Researcher: The binder covers a patch of helices and loops on the ascorbate-specific PTS system EIIA component from Gammaproteobacteria, where hydrophobic side chains lie among histidines and charged residues.

The target is: MLKALLVEANAIQLQVDAKNWQEALDIAARPLLEHHFINPSYLHAIKTTTEETGPYYVFEDERFALPHARPEDGVNRLGFSLVTLKHPITIQSSPEVDLIIMLCALDGHSHIEQGLRPIFERLSDARIREQLKQATTKEEVLNLL

The starting minibinder is: MERSPLTERFFRAFDRLSAEQREELFNAIFTPEPPPPGSPFAELFEERRRRRLSFRDLMELMLRAVEKANQ

A model of the two together, with the target as the first chain:
Amino acid sequence: MLKALLVEANAIQLQVDAKNWQEALDIAARPLLEHHFINPSYLHAIKTTTEETGPYYVFEDERFALPHARPEDGVNRLGFSLVTLKHPITIQSSPEVDLIIMLCALDGHSHIEQGLRPIFERLSDARIREQLKQATTKEEVLNLL
Amino acid sequence: MERSPLTERFFRAFDRLSAEQREELFNAIFTPEPPPPGSPFAELFEERRRRRLSFRDLMELMLRAVEKANQ
């Protein structure tokens, strides 16, 4: 599911330069917008919630980000977008991150079962996270997931 | 491929929740509105706001909440 959805959206972008967290979110959202997985309101909701409540999707010790908003903020189908950054960024006062996986799902159940489940299964392993951060080809990423 | 026992426990317990409880779990993670008084999801909501969580911390809090909800 995770691999197939990344391929369908052409949403694996590696060693990307982003100047700040807003640009990093724009980059992550772009393939999902282009393939109609989300509406612009979804990206807007992520940015607005980040500004209002802080980077609720950055994980302190693992140093990766899982940006997401609610299904009603503008999701058309289940999707993932994976971005790795050449230079890590800070999202407000968060730890630096260089792995971003944007997640969108049609409802709260799907968000947890179909969205978070594969992330928990693969990204709980520090070796997988580190290898993803170093990957330079889509094939490397797909083999890790 | 190693499967996380924590992940397996969580989704086993998650599968037993009612639709209403699944929605409460989702809201505790993703919305600013506090859960109802006495909710099994209150700790998850409070910890998420009190401090920035590691991914493992989030998974453990989610599991604790879901197991409490199933009691």
């Amino acid at each position: 599911m995770l691999k197939a959805l990344l391929v369908e959206a052409n949403a694996i972008q590696l060693q990307v330069d982003a100047k700040n967290w807003q640009e990093a979110l724009d980059i992550a959202a772009r393939p999902l917008l282009e393939h109609h997985f989300i509406n612009p309101s979804y990206l807007h909701a992520i940015k607005t919630t980040t500004e209002e409540t802080g980077p609720y999707y950055v994980f302190e010790d693992e140093r990766f980000a899982l940006p997401h908003a609610r299904p009603e903020d503008g999701v058309n189908r289940l999707g993932f977008s994976l971005v790795t950054l050449k230079h890590p960024i800070t999202i407000q006062s968060s730890p630096e991150v260089d792995l971003i996986i944007m997640l969108c799902a049609l409802d709260g159940h799907s968000h947890i079962e179909q969205g978070l489940r594969p992330i928990f299964e693969r990204l709980s392993d520090a070796r997988i996270r580190e290898q993803l951060k170093q990957a330079t080809t889509k094939e490397e990423v797909l083999n890790l997931l | 491929m190693e499967r996380s026992p924590l992940t397996e426990r969580f989704f086993r317990a998650f599968d037993r929740l009612s639709a209403e409880q699944r929605e409460e779990l989702f809201n505790a993670i993703f919305t600013p509105e506090p859960p109802p008084p006495g909710s099994p999801f209150a700790e998850l909501f409070e910890e998420r706001r009190r401090r920035r969580l590691s991914f493992r911390d989030l998974m453990e809090l989610m599991l604790r909440a879901v197991e409490k909800a199933n009691q």

Modeller: Binder helices 1 and 2 lie around target H109 to I112, while helix 4 and the preceding loop cover target F59 to E62 and F120. All structures and binding effects here are computed predictions, not measurements. Each mutant is compared with the reference, the best design so far.

Researcher: True or false: F55P would favor binding.

Modeller: False; it is predicted to disfavor binding strongly. Binder F55, in helix 4, nestles among target F59, F64, I119, F120 and L123, with a backbone hydrogen bond to E62. The mutant has no reliable placement, but proline removes both the aromatic ring and the backbone NH, and either loss could matter.

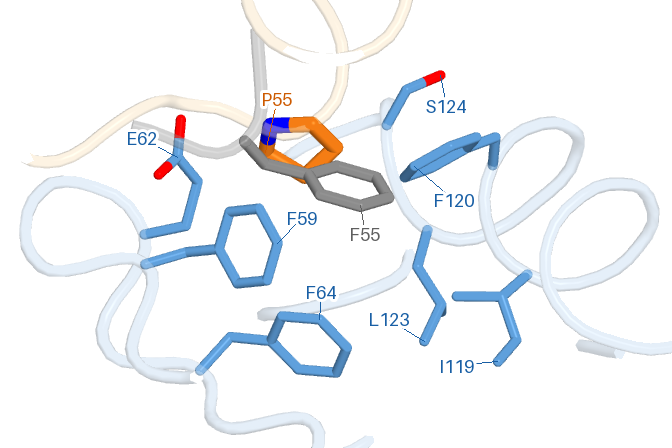
F55P is shown with the old side chain gray, the new one orange, and target residues, including F59, E62 and F120, blue. These views use one predicted model apiece and draw its polar contacts as dashes; only those that persist from model to model count as bonds in the text.

Researcher: Does R22H/F30M bind less or more avidly than the reference?

Modeller: More avidly, by prediction, and it becomes the reference. In helix 2, binder H22 still touches target H109 but lacks arginine's hydrogen bond. The flexible M30 keeps target H68 and trades H111 for A69 and R70. Neither mutation can be credited alone.

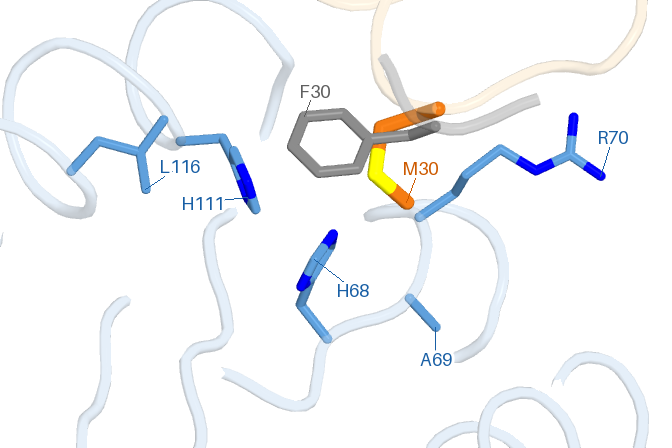
F30M is shown with target H68, A69, R70 and H111.

Researcher: Say whether F26Y hurts or helps binding.

Modeller: Neither, as modelled, so F26 stays. This helix 2 ring keeps target G108 and H111 but loses R70 and P71, apparently at little cost.

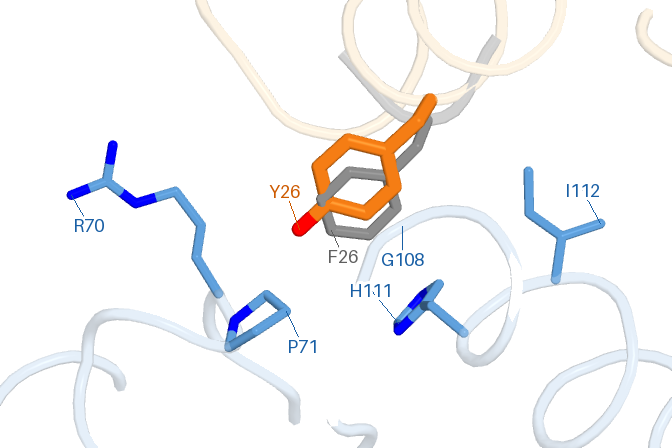
F26Y is shown with target R70, P71, G108 and H111.

Researcher: Does F10W/M30E render the binder less effective?

Modeller: Yes, less effective in the prediction. Binder W10, in helix 1, gains a hydrogen bond to target E113 but leaves F120, and E30 hydrogen-bonds to target H68 and H111. Meanwhile, binder F11 and F14 lose target I112 and H109, respectively. Disturbed packing, or the cost of partly burying a charge, may outweigh the new bonds.

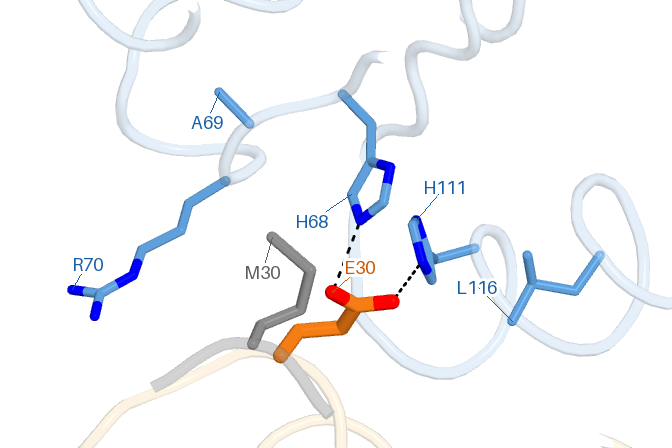
M30E is shown with target H68, R70 and H111.

Researcher: Is binding enhanced by T7Q/R52P?

Modeller: No, predicted binding is diminished. Binder Q7, in helix 1, hydrogen-bonds to target S124 and the F120 backbone. In the binder's loop, however, R52's salt bridge and L53's backbone hydrogen bond, both to target E60, disappear. That looser hold may be responsible, though the mutations aren't separated.

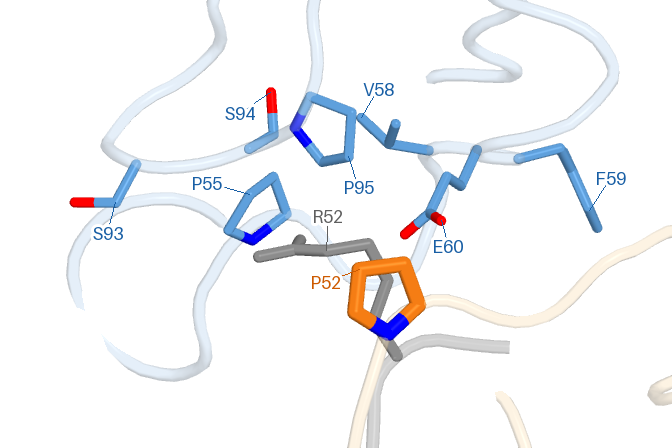
R52P is shown with target E60, S94 and P95.

Researcher: Should I expect M59H to leave binding intact, or change it?

Modeller: Expect it to stay intact, so the reference stands. Histidine at this helix 4 position loses target S124 but still rests against F120, which may be enough.

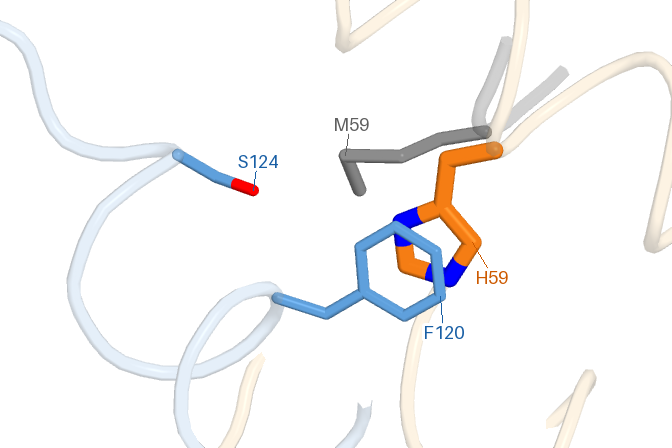
M59H is shown with target F120 and S124.

Researcher: True or false: M30Q/F55L would favor binding.

Modeller: True, as computed, and both mutations carry forward. Binder L55 fills the same hydrophobic site, keeps the backbone bond to target E62 and reaches L123, while binder L58 gains target F120. Q30 only grazes the target, and binder L53 and R56 lose backbone hydrogen bonds. The smaller leucine may let helix 4 settle better, but its contribution isn't isolated.

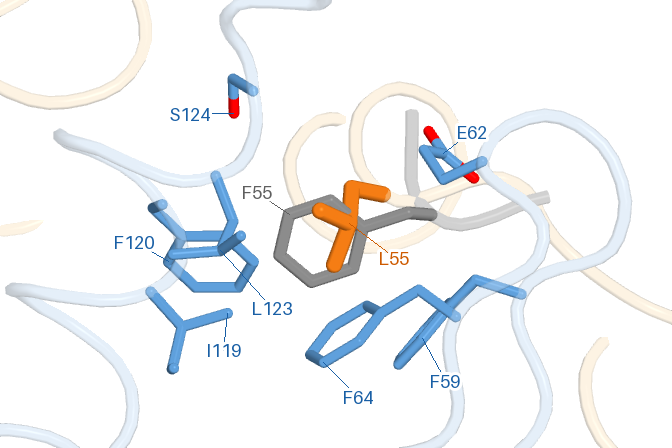
F55L is shown with target F59, F64, F120 and L123.

Researcher: Does R56W/M59F bind less or more avidly?

Modeller: About equally avidly, by prediction, and neither mutation is kept. In helix 4, binder position 56 only brushes target E62 with either side chain, and position 59 still leans on target F120. The larger rings find no new partners.

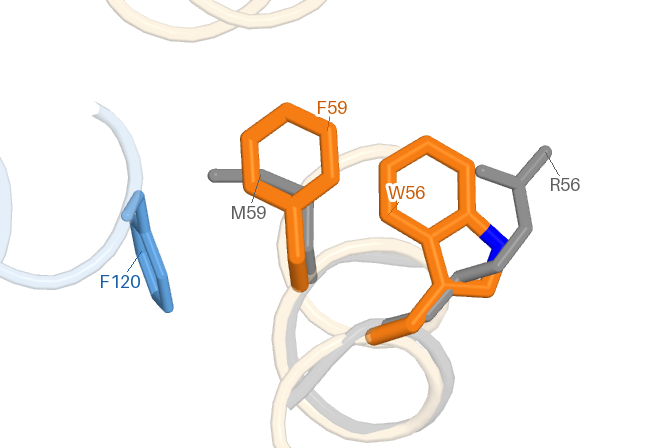
R56W/M59F is shown with target F120.

Researcher: Say whether L53P/L55F hurts or helps.

Modeller: It hurts predicted binding. Binder loop position 53 makes little contact either way. With phenylalanine back at 55, its contact with target L123 goes, as does binder L58's with F120. That fits a preference for leucine, although proline could also strain the loop.

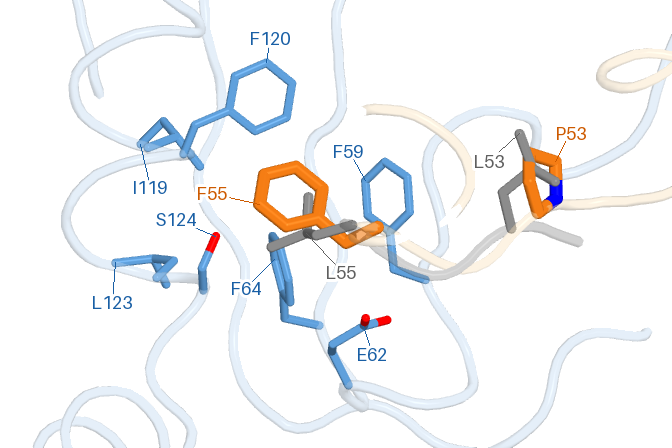
L53P/L55F is shown with target F59, F64, F120 and L123.

Researcher: Does Q30N/P32L make the binder less effective?

Modeller: No; it is modelled as about equally effective, and the reference stands. Binder N30 hydrogen-bonds to target H68, and L32, in the loop after helix 2, meets target R70. Binder R52 loses target P95, and the changes bring no net gain.

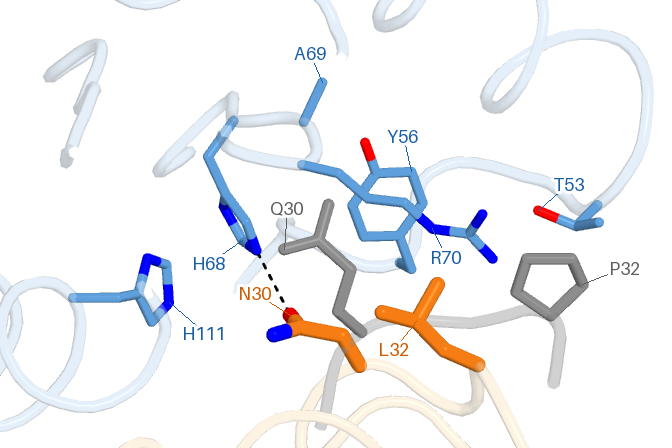
Q30N/P32L is shown with target T53, H68 and R70.

Researcher: Is binding enhanced by H22V?

Modeller: Yes, predicted binding is enhanced, and V22 joins the reference. Both side chains lie against target H109, so contacts alone don't explain the gain. A compact nonpolar group may sit more comfortably against that ring.

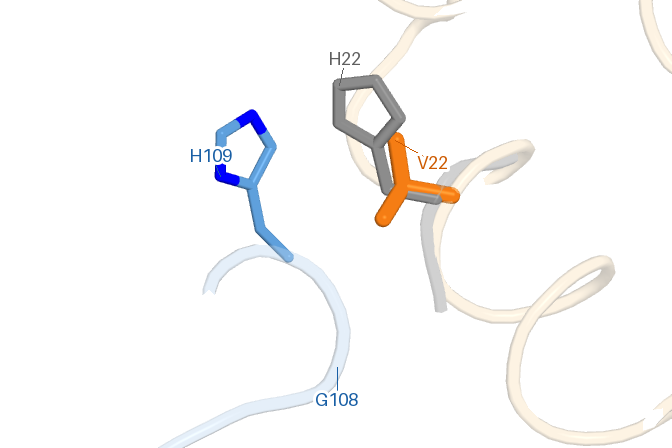
H22V is shown with target G108 and H109.

Researcher: Should I expect R52G/L58K to leave binding intact, or change it?

Modeller: Expect a change for the worse. Binder G52 makes a backbone hydrogen bond to target E60 but gives up arginine's packing with E60, S94 and P95. Binder K58 keeps target F59 and loses F120, putting a charge by a hydrophobic patch. Binder E23 and N27 also release target R70. A new salt bridge from binder R51 to target E60 apparently cannot compensate.

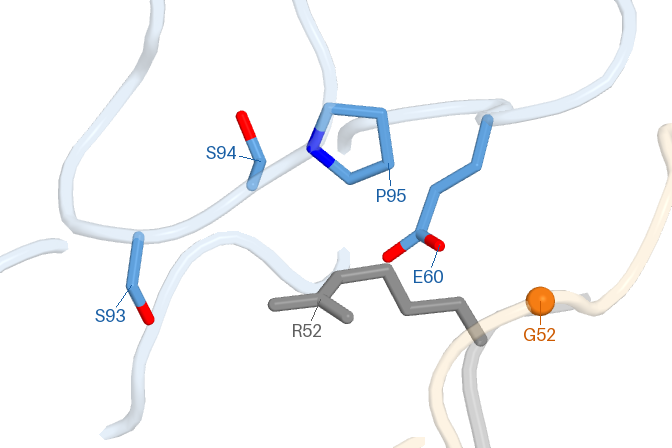
R52G is shown with target E60, S94 and P95.

Researcher: True or false: Q30K/S54D would favor binding.

Modeller: False; it is expected to disfavor binding. Binder K30 makes fuller contact, including a hydrogen bond to target Y56, but lies against positive R70, which loses its bonds to binder E23 and N27. In the binder's loop, D54 sits near the acidic target residues D61 and E62. Repulsion at either site could explain the loss.

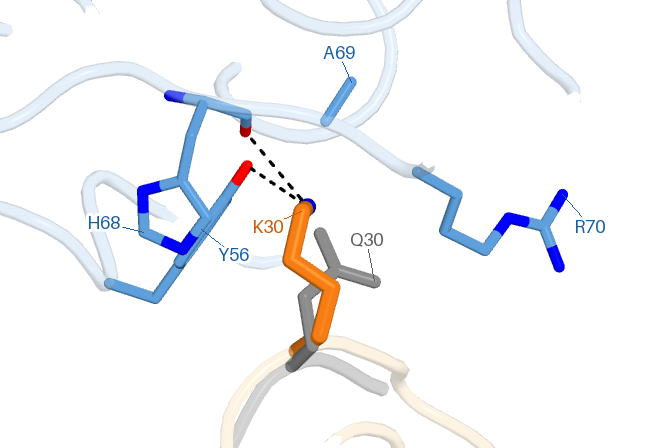
Q30K is shown with target Y56, H68, A69 and R70.

Researcher: Does I29S/R56W bind less or more avidly?

Modeller: More avidly, as modelled, and it becomes the reference. Binder S29, in helix 2, loses isoleucine's faint contacts, but neighboring Q30 now hydrogen-bonds to target H111 and, through backbone, to H68. Binder W56 settles against target S124. Since R56W brings no gain alongside M59F, the benefit may depend on serine making room for Q30, or on the combination.

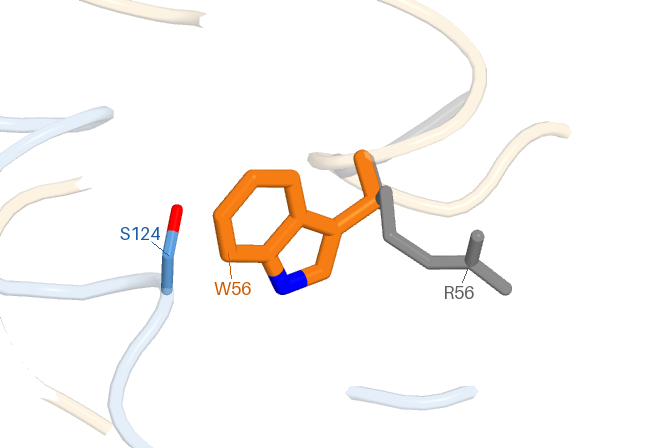
R56W is shown with target S124.

Researcher: Say whether F26Y hurts or helps on this reference.

Modeller: Again neither, in the prediction. Binder Y26 hydrogen-bonds to the backbone of target A69 but leaves R70, which binder N27 and T31 pick up. The exchange seems even, and F26 stays.

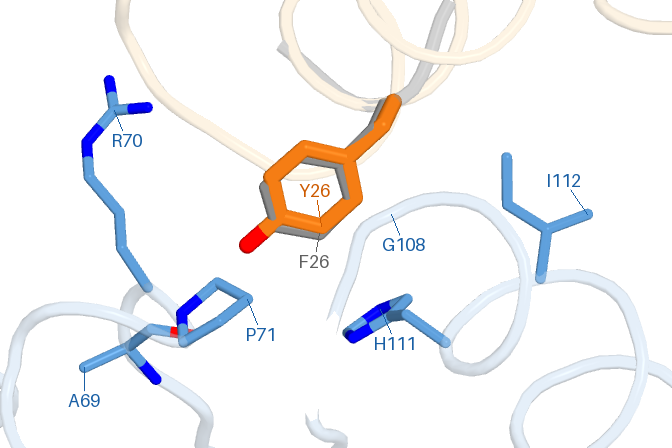
F26Y is shown with target A69, R70, P71 and H111.

Researcher: Does F26Y/M59F render the binder less effective?

Modeller: No; computed binding is about the same, and the reference stands. Binder Y26 again bonds to the target A69 backbone, and binder F59 takes over methionine's contact with target F120. Binder T7 gains target E121, while binder L55 and L58 lose target F64 and F120, respectively.

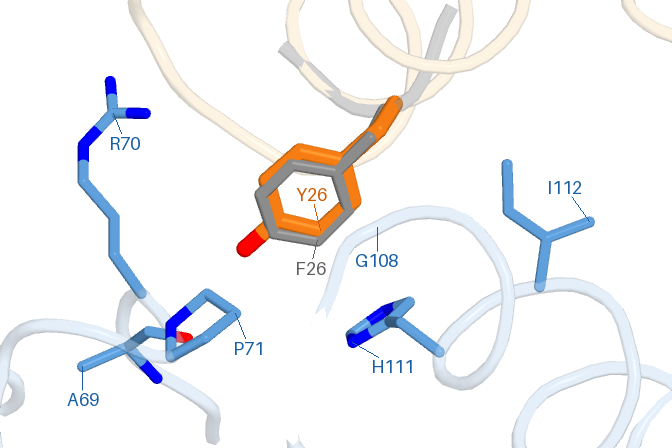
F26Y is shown with target A69, P71, G108 and H111.

Researcher: Which design is best overall?

Modeller: The one carrying R22V/I29S/F30Q/F55L/R56W, which has a confidently modelled interface and is predicted to bind far better than the start.

Its sequence is: MERSPLTERFFRAFDRLSAEQVEELFNASQTPEPPPPGSPFAELFEERRRRRLSLWDLMELMLRAVEKANQ

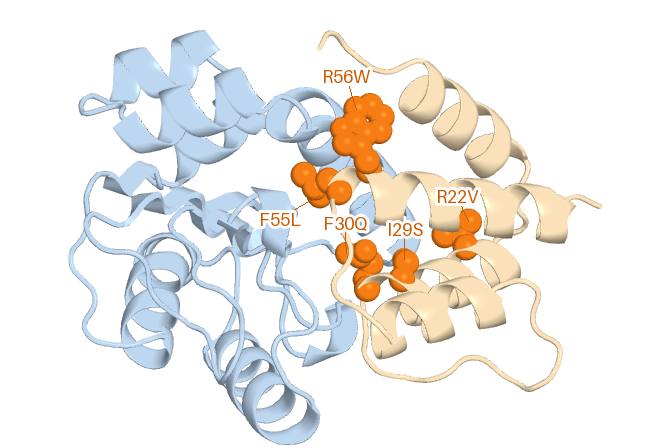
The final complex is shown with the target pale blue, the binder pale orange and the side chains that differ from the start as orange spheres.

Researcher: What does this target want from a binder?

Modeller: The predictions favor two hydrophobic contact areas. In one, binder F10, F11, F14 and L25 surround target I112, with a compact valine at 22 against target H109 and an aromatic ring at 26, phenylalanine or tyrosine, against G108 and H111. In the other, binder L55, L58, M59 and M62 gather around target F120. Position 55 appears best served by leucine, which fits the hydrophobic site and retains the backbone bond to target E62. Binder position 59 is more tolerant, accepting histidine or phenylalanine.

Around these areas, the favored design has neutral glutamine at 30 bonding to target H68 and H111, a small serine at 29, arginine at 52 along target E60 and tryptophan at 56 on target S124. The evidence for these comes from paired mutations, so each is less certain.

The predictions most clearly disfavor proline at binder position 55. Also from pairs, they caution against proline at 52 or 53, glycine at 52, either charge at 30, an acid at 54 and lysine at 58. Extra hydrogen bonds alone do not reliably improve predicted binding, particularly when existing packing is lost.